# Substitutions in a minibinder against a Bacillota short-chain dehydrogenase/reductase

The target was a short-chain dehydrogenase/reductase (SDR) from Bacillota, possibly a single domain of it. Its site comprised a β-strand with helices and loops on either side.

Target sequence: MNRYLPILEVTEEDYDKQFNLNAKGTFFACQQAMKHMQEKGRIINFSTSVVGQMFPTYSVYAGTKGAVEQFTRQLAKEFAVKGITVNAVAPGPVNTELFLEGKTEVQIEGLKKSAALGRIGEPEDIANVIEFLVSEQSGWITGQTIRVNGGFI

Starting binder sequence: MAPIIVNNDDEEIEEFTKKIAPYLKPGILIIVPKDFEGSEEIIEAIAEALSNDPTIKEIVIITFK

Folding the sequences together gives this model.
């Protein structure tokens, strides 16, 4: 699956695969939750901070995540009747082996400088936010997309 | 308590999403498509954080390609 392509290079197959994975998968997982989840539950969807950027070649990927963000907003209203909150996290750049593979030191320094906090994130930075969003203390947050990105945007 | 992690195998998304139904009753669902580099490391960090938090009960993380 080729995620990052100029508009003329995007095939219908790559388009459909990205929407099937990100948008359809998220939506229908939420549908199963409406049928089967107990009251006062929590749903966390995954977006990306890229939705807030205008990077070339990200049109389909960002589009699928834009759909996830709008589903989060709309479905939060429907799930509220059951006391279930629906939120998304939108990670920025995170220090993982696969993300850093093939990046130069200049590219990594550029990523650090693009974050207001001067570093790329750690997996724990994302996990800590999710831990809060599934806790009882977060019960008044719903329909929100939370950018977890050190001020990248 | 450790989160339940449900991965798709070779099934289509429509079939996979129905497969999660038995795990949803406890009330926490985290949806992580494998759409970015390092998604597994982030899933591991989520699972670790939630496993170590005694206030958080019965969690399902779903992930799929």
């Amino acid at each position: 699956m080729n995620r990052y392509l100029p508009i003329l290079e995007v095939t219908e197959e790559d388009y459909d695969k990205q929407f099937n994975l990100n948008a359809k998968g998220t939506f229908f997982a939420c549908q199963q939750a409406m049928k089967h989840m107990q009251e006062k539950g929590r749903i966390i969807n995954f977006s990306t901070s890229v939705v807030g950027q205008m990077f070339p070649t990200y049109s389909v990927y960002a589009g699928t995540k834009g759909a996830v963000e709008q589903f989060t907003r709309q479905l939060a209203k429907e799930f509220a009747v059951k006391g279930i909150t629906v939120n998304a996290v939108a990670p920025g750049p995170v220090n993982t082996e696969l993300f850093l593979e093939g990046k130069t030191e200049v590219q990594i320094e550029g990523l650090k400088k693009s974050a207001a906090l001067g570093r790329i994130g750690e997996p724990e930075d994302i996990a800590n936010v999710i831990e809060f969003l599934v806790s009882e203390q977060s019960g008044w947050i719903t329909g929100q997309t939370i950018r977890v990105n050190g001020g990248f945007i | 308590m450790a989160p339940i992690i449900v991965n798709n195998d070779d099934e289509e998304i429509e079939e996979f999403t129905k497969k999660i139904a038995p795990y949803l009753k406890p009330g926490i669902l985290i949806i992580v498509p494998k759409d970015f580099e390092g998604s597994e490391e982030i899933i591991e960090a989520i699972a670790e954080a939630l496993s170590n938090d005694p206030t958080i009960k019965e969690i399902v993380i779903i992930t799929f390609k």

The 65-residue binder paired its second strand with target Arg42 and Ile44 through backbone hydrogen bonds. Its first helix lay near target Lys24 and Ala29, and its second near target Pro123 and Ile130. All structures and outcomes here were predicted by computer, and none was measured. Each variant was compared with the parent sequence, meaning the best design at that point.

## Ala49→Thr + Phe64→Leu

Binder Ala49, in the second helix, grazed target Ala127 and Glu131, while binder Phe64, in the third strand, rested on target Leu21 and Gly25. The pair was predicted to be tolerated, with no clear gain, and was not kept. Threonine made fuller contact with the same neighbours, and leucine retained both partners.

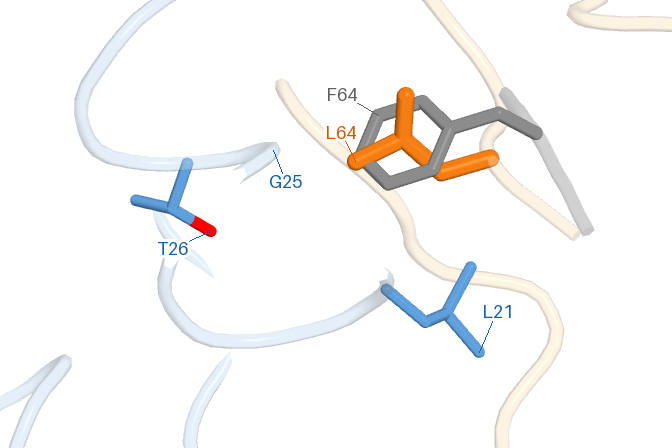
Phe64→Leu is shown with the old side chain gray, the new one orange, and target Leu21, Gly25 and Thr26 blue. The close-ups each come from a single predicted structure, whose polar contacts are dashed; some don't hold up in repeat predictions, and the text doesn't count them.

## Lys25→Phe + Ile46→Tyr

Binder loop residue Lys25 shared a backbone hydrogen bond with target Gln38, and second-helix Ile46 sat against target Phe46, Ala127 and Ile130. This variant greatly underperformed in silico. Phenylalanine lost the bond, while tyrosine kept its neighbours but may have been too bulky and polar for them.

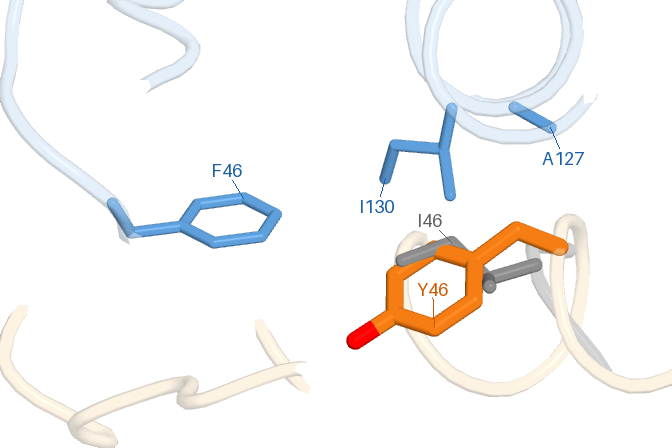
Ile46→Tyr is shown with target Phe46, Ala127 and Ile130.

## Asn8→Ala + Lys65→Arg

Binder loop residue Asn8 had no persistent target contact, and the binder's terminal Lys65 only brushed target Leu21. The variant was superior by the score and became the parent sequence. Neither new residue gained contacts, so the benefit had no direct explanation. Elsewhere, binder Phe16 engaged target Gly25 and Ala29, and binder Ile13 replaced Thr17 against target Phe28.

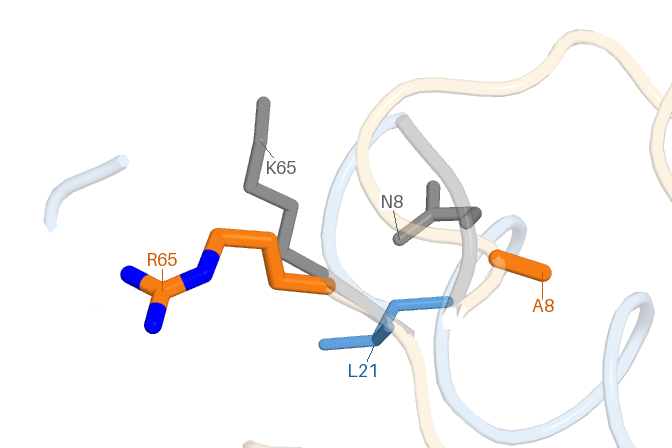
Asn8→Ala and Lys65→Arg are shown with target Leu21.

## Ala49→Thr + Asp53→Asn

Binder Ala49 still only grazed the target, while loop residue Asp53 held its negative charge close to target Glu131. These substitutions were predicted to be advantageous, and both were carried forward. Threonine settled against target Ala127 and Glu131, and asparagine hydrogen-bonded to that glutamate. Relief of charge repulsion and closer packing could both have helped.

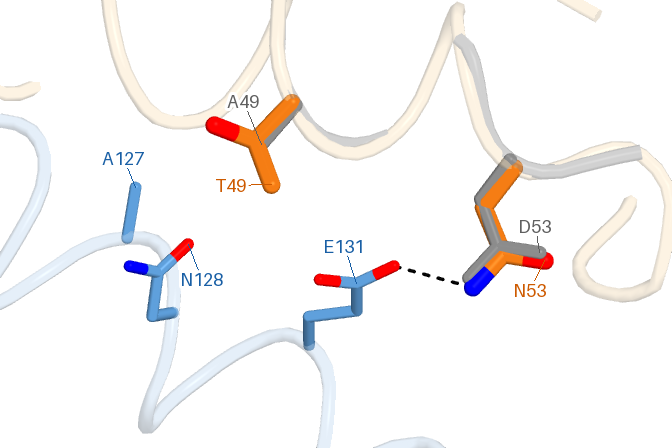
Ala49→Thr and Asp53→Asn are shown with target Ala127, Asn128 and Glu131.

## Gly38→Ile + Phe64→Leu

Binder loop residue Gly38 skimmed target Thr96 and Leu98, and binder Phe64 covered target Leu21 and Gly25. The change was predicted to weaken binding. Leucine kept its partners and isoleucine reached target Phe46, but the binder loop lost contacts with target Arg3 and Leu98. A branched residue may have disturbed a conformation that glycine allowed.

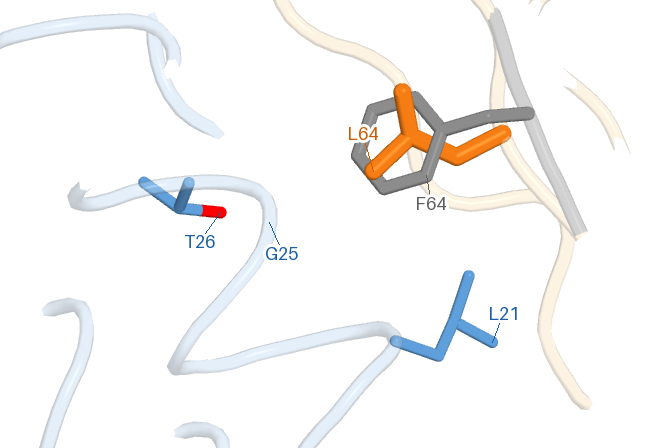
Phe64→Leu is shown with target Leu21, Gly25 and Thr26.

## Ile42→His + Phe64→Leu

Binder Ile42, in the second helix, nestled among target Phe46, Val94, Pro123 and Ile126, while binder Phe64 lay on target Leu21 and Gly25. The result was far inferior by the score. Histidine retained only target Val94 and Ile126, and leucine only target Gly25. A polar ring probably suited this hydrophobic pocket poorly.

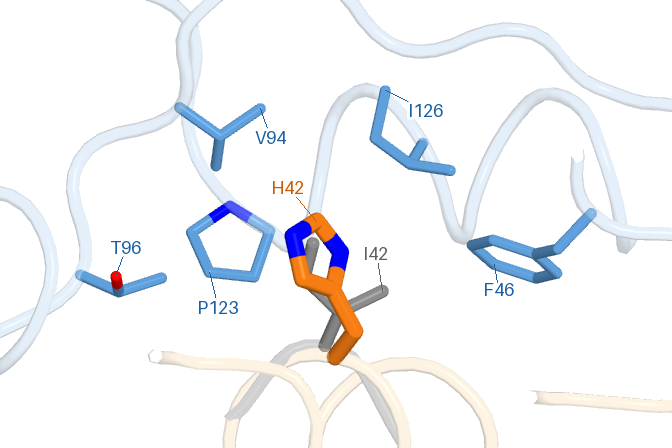
Ile42→His is shown with target Phe46, Val94, Thr96, Pro123 and Ile126.

## Thr17→Val + Lys25→Pro

Binder Thr17, in the first helix, touched target Gln32, and binder Lys25 bonded to the backbone of target Gln38. The pair underperformed in silico. Valine kept its contact and proline still hydrogen-bonded through its backbone to the same partner, leaving the decline unexplained by contacts.

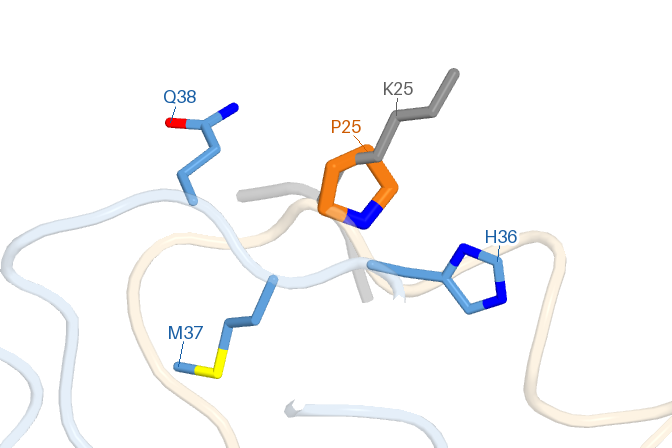
Lys25→Pro is shown with target His36, Met37 and Gln38.

## Ile42→Asp + Phe64→Lys

Binder Ile42 occupied the pocket beside target Phe46, and binder Phe64 met target Leu21 and Gly25. Introducing these charges was predicted to be severely damaging. The binder shifted, with aspartate hydrogen-bonding to target Thr96 and lysine retaining only target Leu21. The cost of burying a carboxylate may have driven it from the pocket.

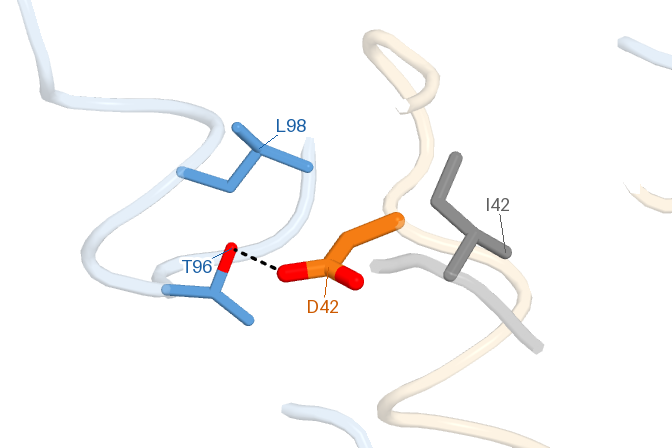
Ile42→Asp is shown with target Thr96 and Leu98, the old binder overlaid on the new pose.

## Thr17→Val + Phe36→Glu

Binder Thr17 leaned on target Gln32, while loop residue Phe36 made only glancing contact with target Arg3 and Tyr61. The substitutions were predicted to be harmless, and the parent sequence stayed unchanged. Valine preserved its contact and glutamate hydrogen-bonded to target Tyr61, suggesting that this peripheral position could accommodate a charge.

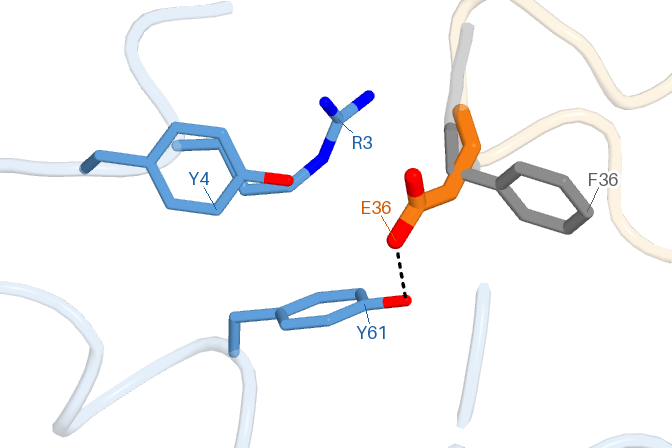
Phe36→Glu is shown with target Arg3, Tyr4 and Tyr61.

## Val32→Phe + Asp35→Thr

Binder Val32, on the pairing strand, touched target Phe46. In the following loop, Asp35 hydrogen-bonded to target Arg3, Asn22 and Tyr61 and formed a salt bridge with target Lys65. The variant was predicted to weaken binding greatly. Threonine lost the bridge and the tyrosine bond, while phenylalanine stayed against target Phe46. Lost charge pairing, crowding or both could have been responsible.

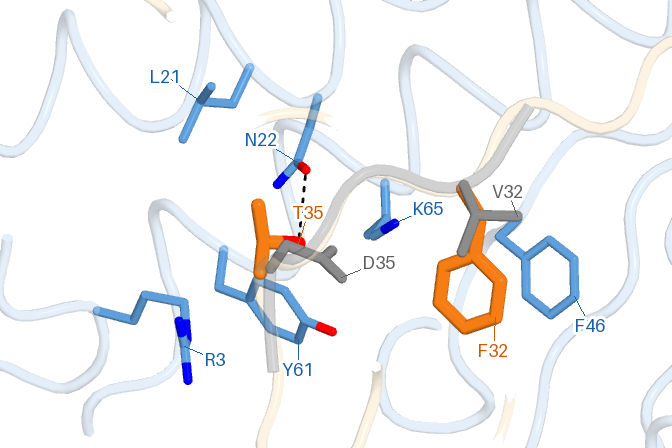
Val32→Phe and Asp35→Thr are shown with target Arg3, Leu21, Asn22, Phe46, Tyr61 and Lys65.

## Ile13→Ser + Ile42→Gly

Binder Ile13, in the first helix, contacted target Lys24 and Phe28, and binder Ile42 filled the hydrophobic pocket. In silico, the variant underperformed by a wide margin. Neither replacement held a lasting contact, and the binder adopted a different pose, probably because both helices had lost a nonpolar anchor.

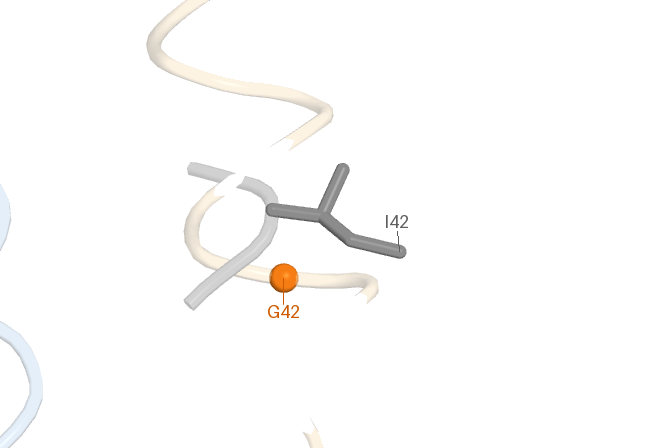
Ile42→Gly is shown with the old binder overlaid on the new pose and no target residue near enough to draw.

## Ile13→Trp + Leu29→Trp

Binder Ile13 lay against target Lys24 and Phe28, and pairing-strand Leu29 against target Met37 and Ile43. Together the tryptophans were predicted to be harmful. The first met target Phe28 and Ala29; the second kept its backbone bonds and touched target Gln32, Ala33 and Met37. Binder Phe16 and Ile20 both lost target Ala29, suggesting that the large rings displaced the first helix.

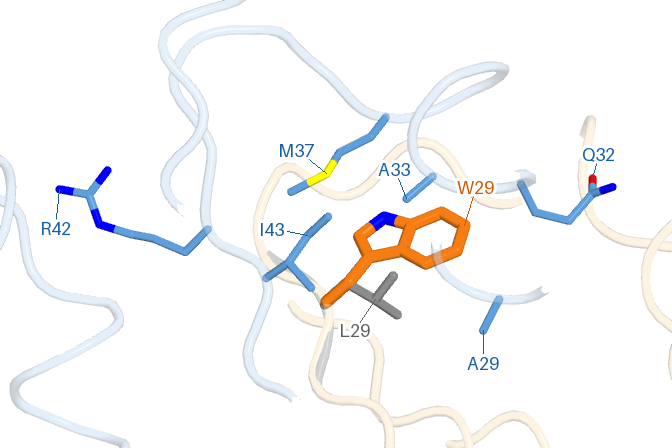
Leu29→Trp is shown with target Ala29, Gln32, Ala33, Met37, Arg42 and Ile43.

## Pro33→Ser + Ile42→Trp

Binder Pro33, on the pairing strand, rested on target Leu21, and binder Ile42 sat in its pocket. This combination was much inferior by the score. The binder docked differently, with serine bonding to the backbone of target Leu21 and tryptophan lying on target Gly25 and Ala29. The indole was probably too large for the original pocket.

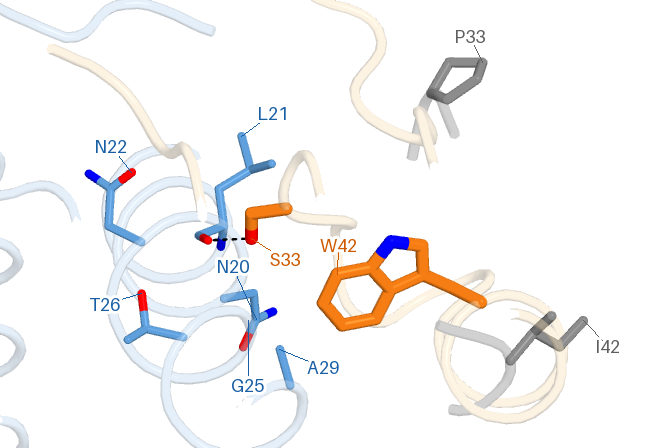
Pro33→Ser and Ile42→Trp are shown with target residues including Leu21, Gly25 and Ala29, the old binder overlaid on the new pose.

## Val32→Phe + Ala45→Phe

Binder Val32 contacted target Phe46, and second-helix Ala45 contacted target Pro123. Enlarging both was predicted to be very harmful. The rings kept those partners, and binder Phe45 added target Glu124, but binder Ile42 lost target Phe46. The extra bulk may have wedged the surfaces apart.

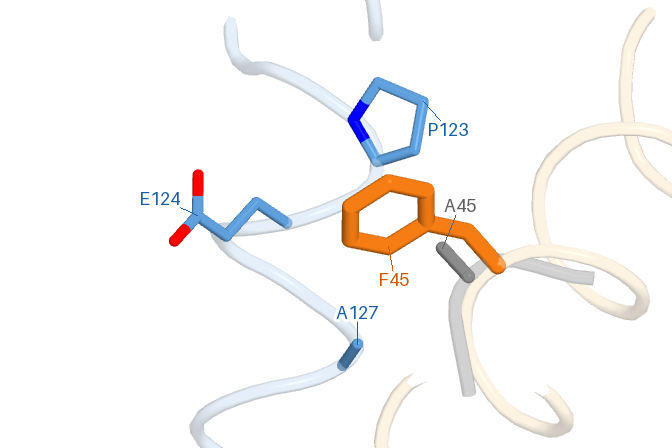
Ala45→Phe is shown with target Pro123, Glu124 and Ala127.

## Lys25→Ile + Ile28→Val

Binder Lys25 bonded to target Gln38, while pairing-strand Ile28 touched target Arg42 and Val134. The variant markedly underperformed in silico. The new isoleucine still hydrogen-bonded to target Gln38, but valine reached only target Val134, and binder Phe16 lost its contacts. Shortening the strand residue may have loosened the wider fit, although either substitution could have contributed.

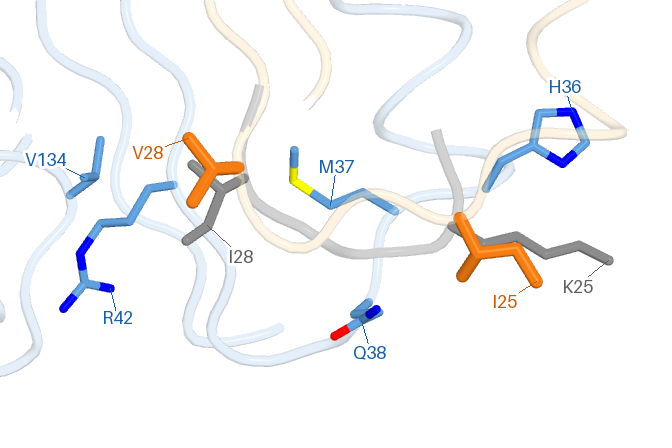
Lys25→Ile and Ile28→Val are shown with target His36, Met37, Gln38, Arg42 and Val134.

## Phe16→Lys + Phe64→Leu

Binder Phe16, in the first helix, covered target Gly25 and Ala29, while binder Phe64 touched target Leu21 and Gly25. The pair was predicted to be damaging. Leucine kept both contacts, whereas lysine held none consistently. Those small target residues probably offered a flat surface better suited to a ring than to a charge.

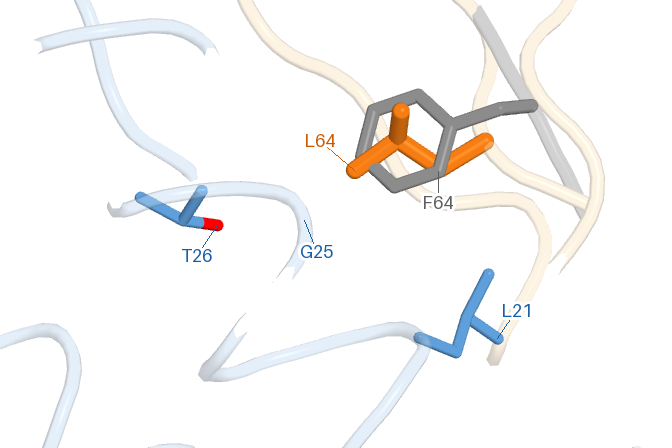
Phe64→Leu is shown with target Leu21, Gly25 and Thr26.

## The resulting design and what the predictions favored

The best design carried Asn8→Ala + Ala49→Thr + Asp53→Asn + Lys65→Arg. It outperformed the starting binder in silico, with a confidently predicted interface.

Final binder sequence: MAPIIVNADDEEIEEFTKKIAPYLKPGILIIVPKDFEGSEEIIEAIAETLSNNPTIKEIVIITFR

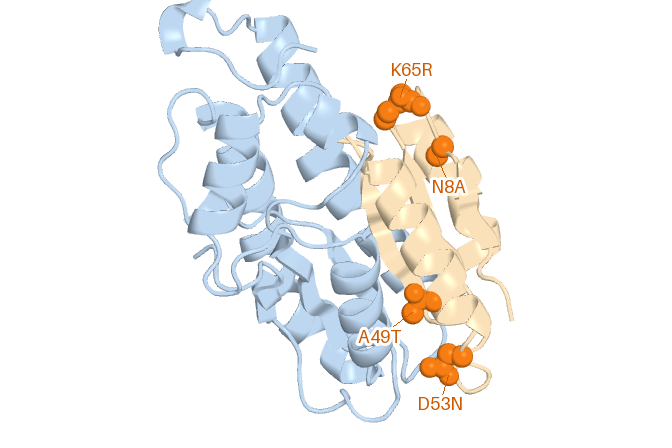
The final complex is shown with the target pale blue, the binder pale orange and the substituted side chains as orange spheres.

The predictions favored a binder strand, around positions 27 to 33, paired with the backbone of target Arg42 and Ile44 and bearing moderately sized aliphatic side chains. Beside it, binder Ile42 and Ile46 filled the hydrophobic surface around target Phe46, while binder Ile13 and Phe16 covered the target helix near Gly25. The favored polar arrangement put an acid at binder position 35, facing target Lys65, and neutral polar residues at binder positions 49 and 53, facing target Glu131.

Because substitutions came in pairs, preferences at single positions remained inferences. Still, every variant replacing binder Ile42, whether with a polar, charged, tiny or bulky residue, fared far worse, and all those replacing binder Lys25 lost ground. The predictions also argued against large aromatics at binder positions 13, 29, 32, 45 and 46, where smaller nonpolar side chains already fitted.